Student: The target is the Tat (twin-arginine translocation) pathway signal sequence protein from Alphaproteobacteria.

Target sequence: MMPKFLTAMAVATVTTLGSSAAFAQDGGFGLELNNAREAENGCRMTYVARNGTGTDLSAISFEVAVFDAEDIVSRLLILEFGALTNGRTKVVQFDLADQPCEGISRLLVNSVSECSAAEGEAPDCMAVLNASSRTDIGFGL

Starting minibinder: MDLEIDLPDPSGNVLRVRARSAEDAAQPAFRNPRLADVLRQFLNSDDGADQSSVLIEIQQDDDGDFWRVYYFRNGDARAAFLERLRQ

Computed backbone of the complex, before any changes:
Amino acid sequence: MMPKFLTAMAVATVTTLGSSAAFAQDGGFGLELNNAREAENGCRMTYVARNGTGTDLSAISFEVAVFDAEDIVSRLLILEFGALTNGRTKVVQFDLADQPCEGISRLLVNSVSECSAAEGEAPDCMAVLNASSRTDIGFGL
Amino acid sequence: MDLEIDLPDPSGNVLRVRARSAEDAAQPAFRNPRLADVLRQFLNSDDGADQSSVLIEIQQDDDGDFWRVYYFRNGDARAAFLERLRQ
């Protein structure tokens, strides 16, 4: 007579709920002041623009305020980037006439001048704008 | 409606278009349908050069008149824009 031991199997169901902390989508429209250097016609600014909005843009432009070395608004500019298909990156250079780079303390995106979709509704480009700088010149909202 | 265009230098990179007010000058494409279309064509052109970049500035002259001022990359870029505008 062999005694049978009933081993109670505890089924530990380890449900690892994946953290819902998905990385915030690198949102919308990325605009980086990548370089600023002196050029013949003033400060040459190089911008890297990335369209991550999910919408093909037929036109995208920004109103940008220039702050001088005394932190006073000296100019309001419209930077025209043209069309930019969703998922694409464009590099655009602008020469800021009569303005040395050292005289600029920061740049501020004051508004979206135009954000037009190729088809359908345009996104809220201001709400999804991520402005940054790799230079000593500040660039933001 | 006639565009009032000023070319400060015959071969330069600057084009000025008179506006009725600062707000009018700031409007995308300056509310002239032809000018808006030409600007879009120019900015999206595949001419193979960095000639399509455009910086725009609103200026007021000594008489108090407002201008939408276009800064092209160079005089050749301005000339290409004007040629499109004539078509």

Every structure and binding outcome here is computed rather than measured.

In the first round, how would I56Y and E57Y change the binder's engagement with the target?

Tutor: They greatly weaken predicted engagement. On the starting binder's third strand, Ile56 pairs backbones with target Ile78, while Glu57 forms a salt bridge with target Arg75. With both tyrosines, no reliable binding arrangement emerges, perhaps because of added bulk and lost charge.

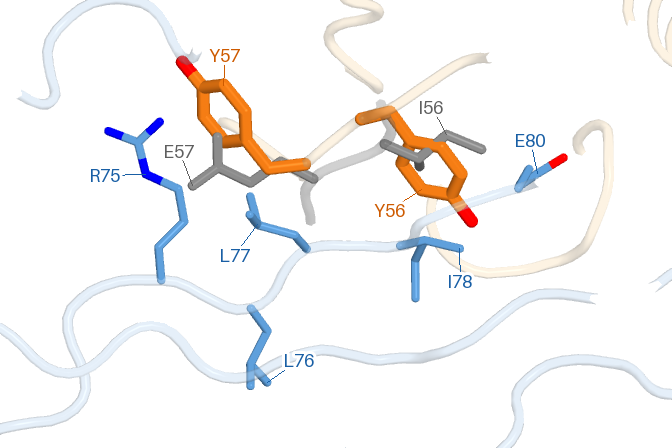
I56Y and E57Y near target Arg75 and Ile78, with old side chains gray, new ones orange and target residues blue. Dashes in these pictures mark polar contacts in a single prediction; the text goes by what most predictions agree on, which may be fewer bonds.

Student: Would D50Y with E57S count as affinity maturation?

Tutor: No, predicted affinity erodes. The binder's new loop residue Tyr50 reaches target Val91 and Gln93, where aspartate had no steady contact. But Ser57 loses the salt bridge, which may outweigh that gain.

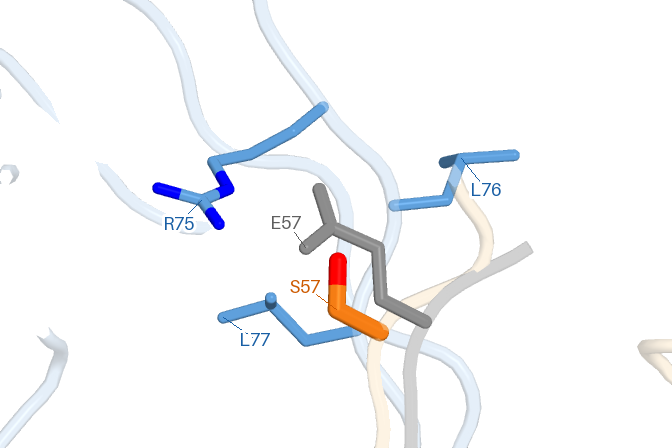
E57S beside target Arg75, Leu76 and Leu77.

Student: Any binding benefit from R40L and D50P?

Tutor: No predicted benefit, no harm. Position 40, on the binder's second helix, trades a salt bridge with target Glu114 for nonpolar contact with target Ala59, possibly an even exchange. Position 50 still lacks a steady partner. Neither swap is kept.

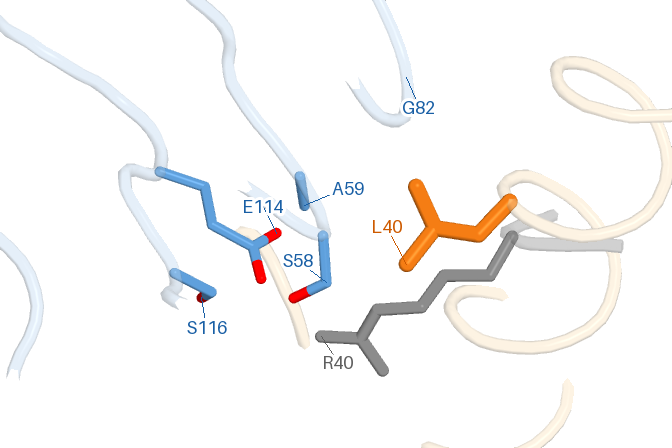
R40L with target Ala59 and Glu114.

Student: How would you describe the impact of A26L and I56Q?

Tutor: Negligible, most likely. In the binder's first helix, Leu26 meets target Glu63, whereas alanine only grazed the surface. Binder Gln56 retains the hydrogen bond to target Ile78, which depends on backbone atoms. The starting design stays.

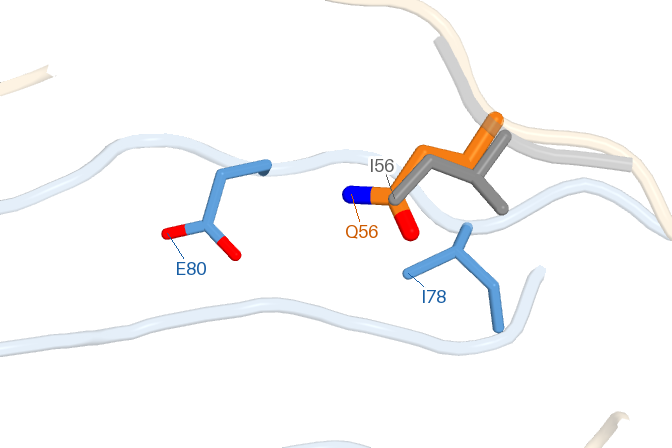
I56Q beside target Ile78 and Glu80.

Student: Are S53N and E57Q likely to reinforce the interaction?

Tutor: No, it is likely undermined. Binder loop residue 53 loses its hydrogen bond to the backbone of target Gln93. Binder Gln57 still reaches target Arg75, but a neutral amide's hydrogen bond may be a poor substitute for a salt bridge.

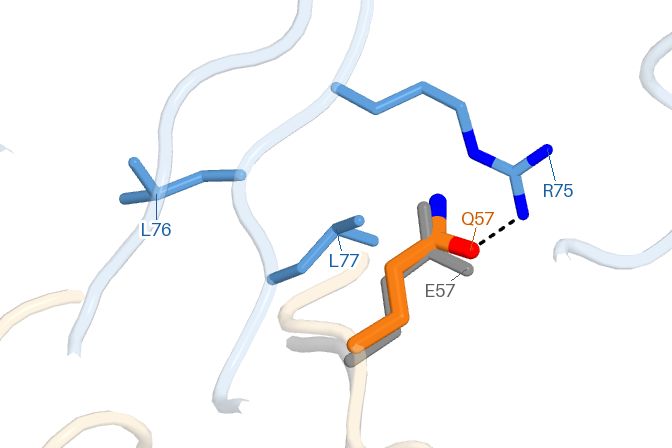
E57Q with target Arg75 and Leu77.

Student: If we introduce I56M and E57V, should the binder improve?

Tutor: No, expect a steep decline. The variant has no dependable placement, so its contacts are unknown. Valine cannot pair charges with target Arg75, and flexible methionine may support the strand beside target Ile78 less well than isoleucine.

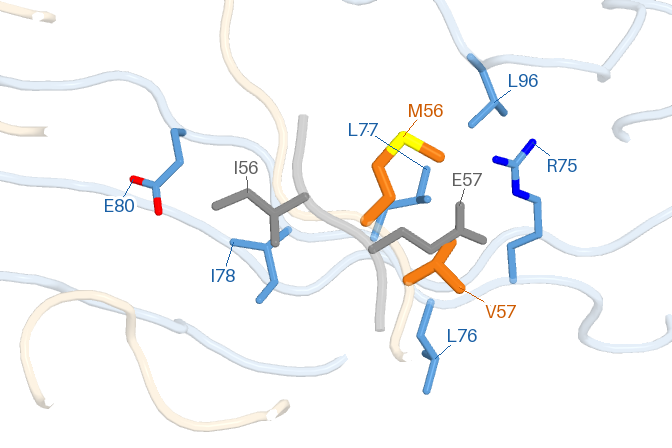
I56M and E57V laid onto the earlier design's pose, near target Arg75 and Ile78.

Student: What do I56F and Y71F do to engagement?

Tutor: They weaken it in the prediction. Binder Phe56 keeps isoleucine's partners, and Phe71, on the fourth strand, touches target Leu96 as well as Ala97. However, binder Arg40 loses its salt bridge to target Glu114. Neither swap can be blamed alone.

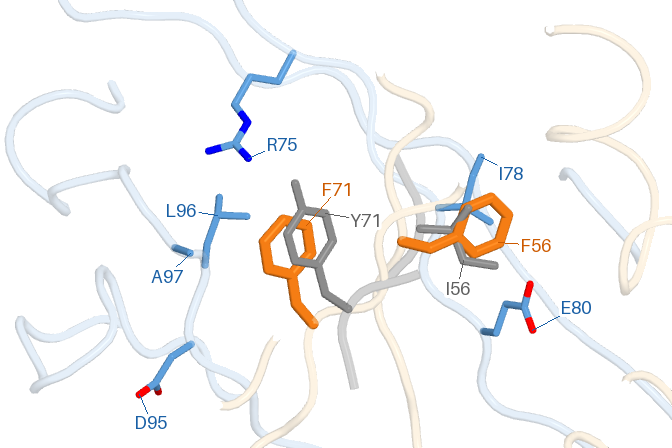
I56F and Y71F with target Ile78, Glu80, Leu96 and Ala97.

Student: Would Q51D and I56V mature affinity?

Tutor: Yes, predicted affinity rises, making this the best design so far. Binder loop position 51 has no steady contact either way. Val56 holds target Ile78 but releases Glu80, while binder Ile58 gains backbone pairing with target Leu76 and binder Val54 loses its pairing with target Glu80. Compact valine may let the strand settle differently.

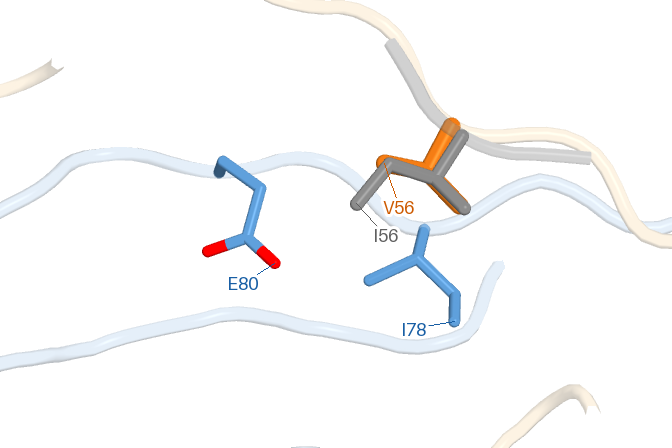
I56V beside target Ile78 and Glu80.

Student: Is there any benefit from Q27R and D51Q?

Tutor: Yes, a predicted benefit, and both carry forward. The contacts don't explain it: neither loop position engages steadily, and binder Arg73 loses a salt bridge to target Asp95. Since Gln51 is restored, valine looks the likelier source of the previous round's gain.

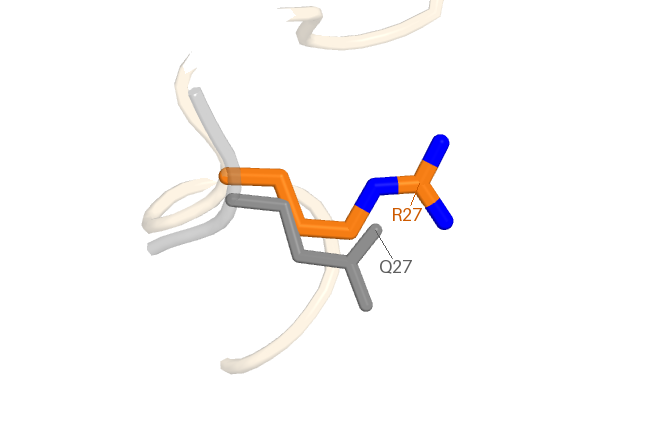
Q27R, with no target residue close enough to draw.

Student: What impact do L55K and I58T have on binding?

Tutor: Strongly negative, most likely, with no credible docked arrangement. Binder Leu55 had rested against target Leu77, Phe94 and Leu96, and binder Ile58 against target Leu76 and Ile78. Charged lysine and polar threonine probably suit this greasy surface poorly.

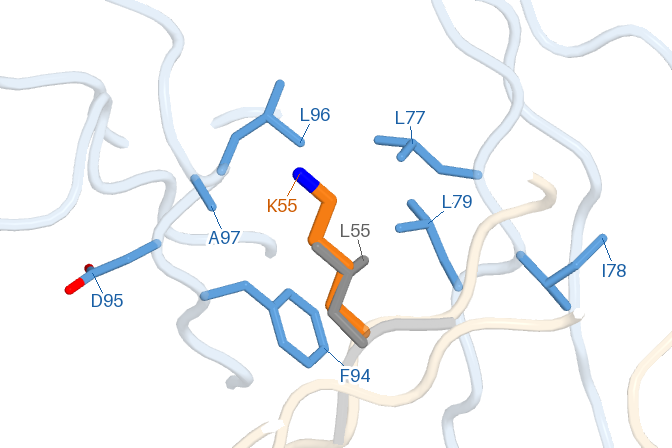
L55K laid onto the earlier design's pose, near target Leu77, Phe94 and Leu96.

Student: Is the interaction likely to be reinforced by R31I and Y71H?

Tutor: Yes, likely reinforced, and both swaps stay. Binder loop position 31 still has no steady partner, while His71 gives up tyrosine's contact with target Ala97 and only brushes target Arg75. The benefit may be indirect, since binder Arg27 now forms a salt bridge with target Glu114.

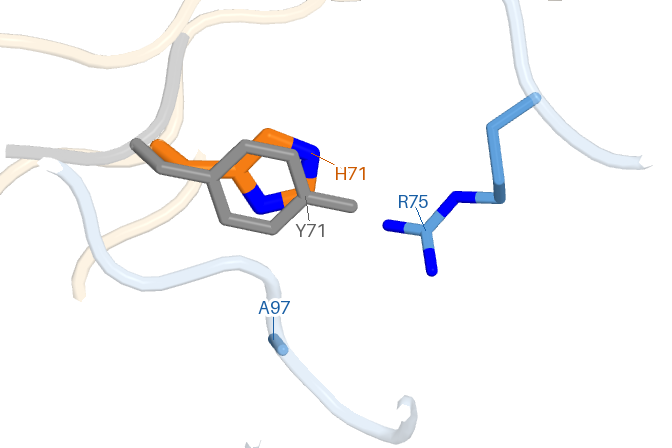
Y71H with target Arg75 and Ala97.

Student: Should we expect improvement from E57V and I58M?

Tutor: No, expect a decline. Binder Met58 preserves isoleucine's contacts with target Leu76 and Ile78, but Val57 gives up the salt bridge to target Arg75. That loss is the more plausible cause.

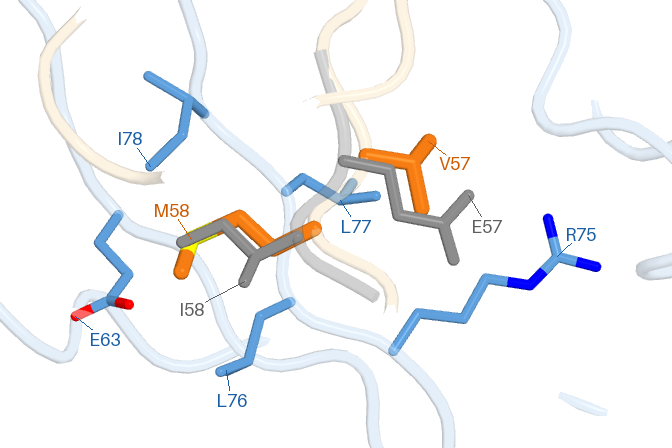
I58M and E57V near target Arg75, Leu76 and Ile78.

Student: How would R27G and L39F change engagement?

Tutor: They weaken modelled engagement. On the binder's second helix, Phe39 leans on target Glu80 just as leucine did. Glycine has no side chain to replace binder Arg27's bridge to target Glu114, and it may also loosen the loop.

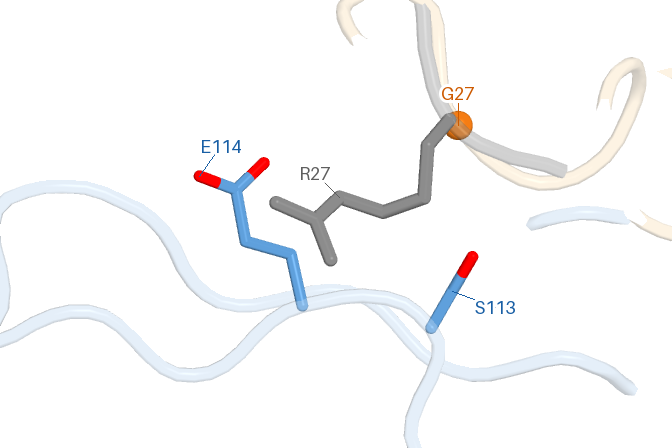
R27G near target Ser113 and Glu114.

Student: Would R27K with V56Y be affinity-maturing?

Tutor: No, predicted affinity erodes sharply. Binder Lys27 keeps the charge but loses target Glu114. Tyr56 still pairs with target Ile78, yet the binder shifts and its Ile58 leaves target Leu76 and Ile78. An aromatic ring may be awkward at 56, though either swap could contribute.

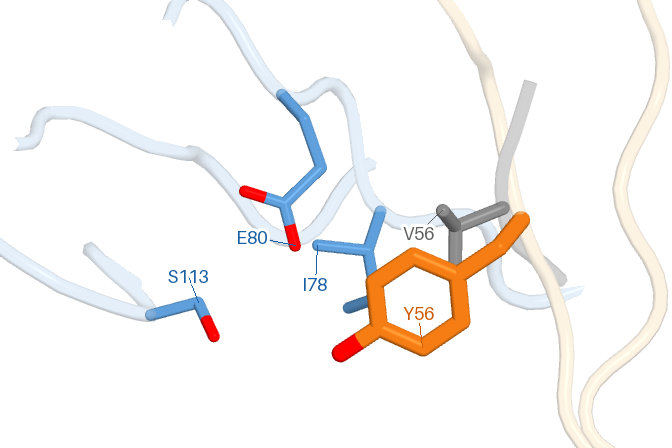
V56Y with target Ile78, Glu80 and Ser113.

Student: Any binding benefit from V54M and L55A?

Tutor: Yes, a predicted benefit, giving a new best design so far. Binder Met54 only skims the target, as valine did. Ala55 keeps target Phe94 but gives up target Leu77 and Leu96. The binder shifts, losing its Arg27 salt bridge and Ile58 backbone pairing, while its Asn13 and Asn44 gain hydrogen bonds to the backbones of target Asp95 and Ala83. The smaller alanine may permit this new seating.

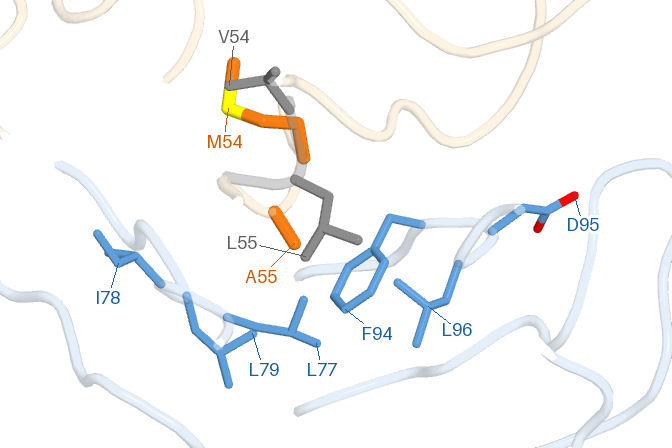
L55A and V54M near target Leu77, Phe94 and Leu96.

Student: How would you describe the impact of A55I and R73Q?

Tutor: Negative, most likely. Binder Ile55 adds contact with target Leu79, but loop residue Gln73 loses arginine's hold on target Arg44 and Gln93. The binder moves again, and its Asn13 contacts disappear. Added bulk at 55 or shorter reach at 73 could be responsible.

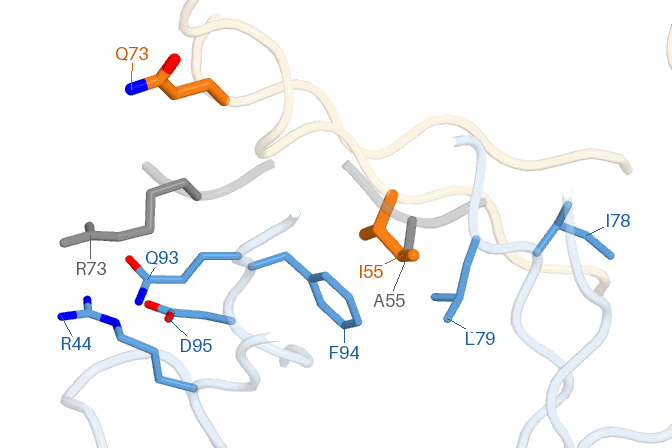
A55I and R73Q with target Arg44, Leu79, Gln93 and Phe94.

Student: Are G12Q and N74D likely to reinforce the interaction?

Tutor: No, it is likely left as is, and neither is kept. Both binder loop positions merely graze the area around target Asn41, before and after, so their chemistry probably matters little.

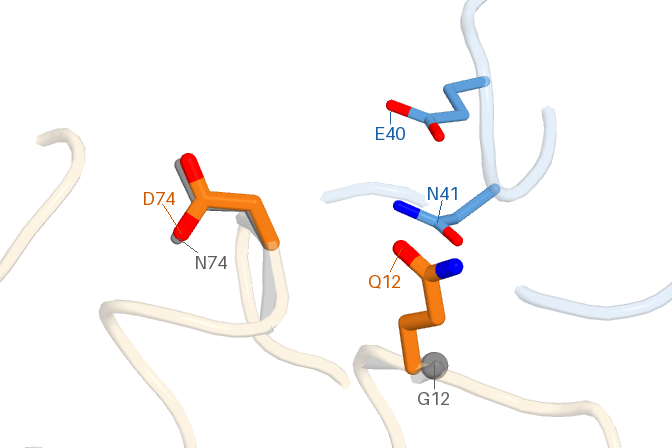
G12Q and N74D near target Glu40 and Asn41.

Student: If we introduce A49F and R73L, should the binder improve?

Tutor: No, expect a decline. Binder loop residue Ala49 sits against target Val91, a contact the larger phenylalanine fails to keep. Binder Leu73 removes a positive charge beside target Arg44 and touches target Phe94, but forfeits the hydrogen bond to target Gln93. Either loss may matter.

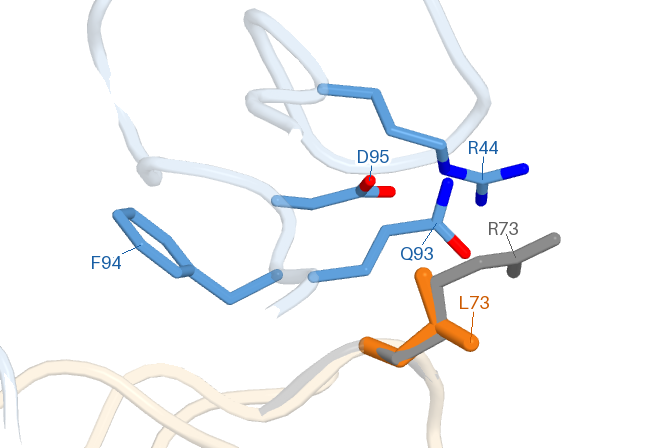
R73L with target Arg44, Gln93 and Phe94.

Student: Which design is best overall?

Tutor: The one carrying Q27R, R31I, V54M, L55A, I56V and Y71H. It is predicted to bind far better than the start, with a confidently modelled interface.

Its sequence: MDLEIDLPDPSGNVLRVRARSAEDAARPAFINPRLADVLRQFLNSDDGADQSSMAVEIQQDDDGDFWRVYHFRNGDARAAFLERLRQ

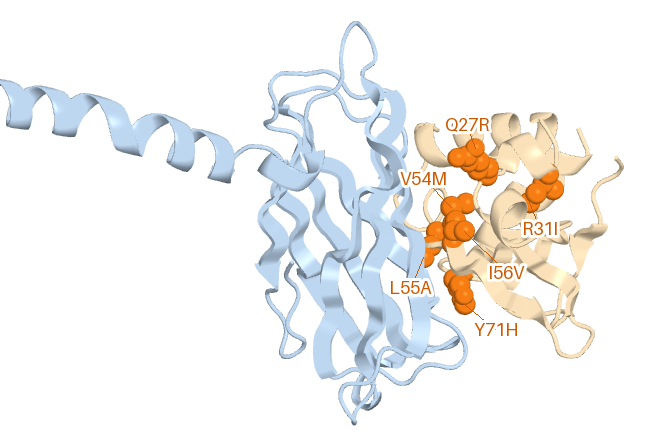
The final complex, with the target pale blue, the binder pale orange and side chains that differ from the start as orange spheres.

Student: What does this target want from a binder?

Tutor: The predictions favor a binder strand that pairs with the target's strand and carries compact nonpolar side chains: valine at 56 against target Ile78, and alanine at 55 against target Phe94. They also favor glutamate at 57 facing target Arg75. Every variant replacing it fares worse, though each carries a second swap.

Around that core, binder Phe72 pairs backbones with target Asp95, binder His71 meets target Leu96 and Ala97, and binder Arg68 forms a salt bridge with target Glu80. The binder's polar Asn13, Asn44 and Ser53 bond to target backbone, its Arg73 bonds to target Gln93, and its Leu43 and Ala49 add nonpolar contact.

With the caution that swaps come in pairs, the predictions argue against aromatic rings at binder position 56, charged or polar residues at 55 and 58 together, and giving up Glu57 or Arg73.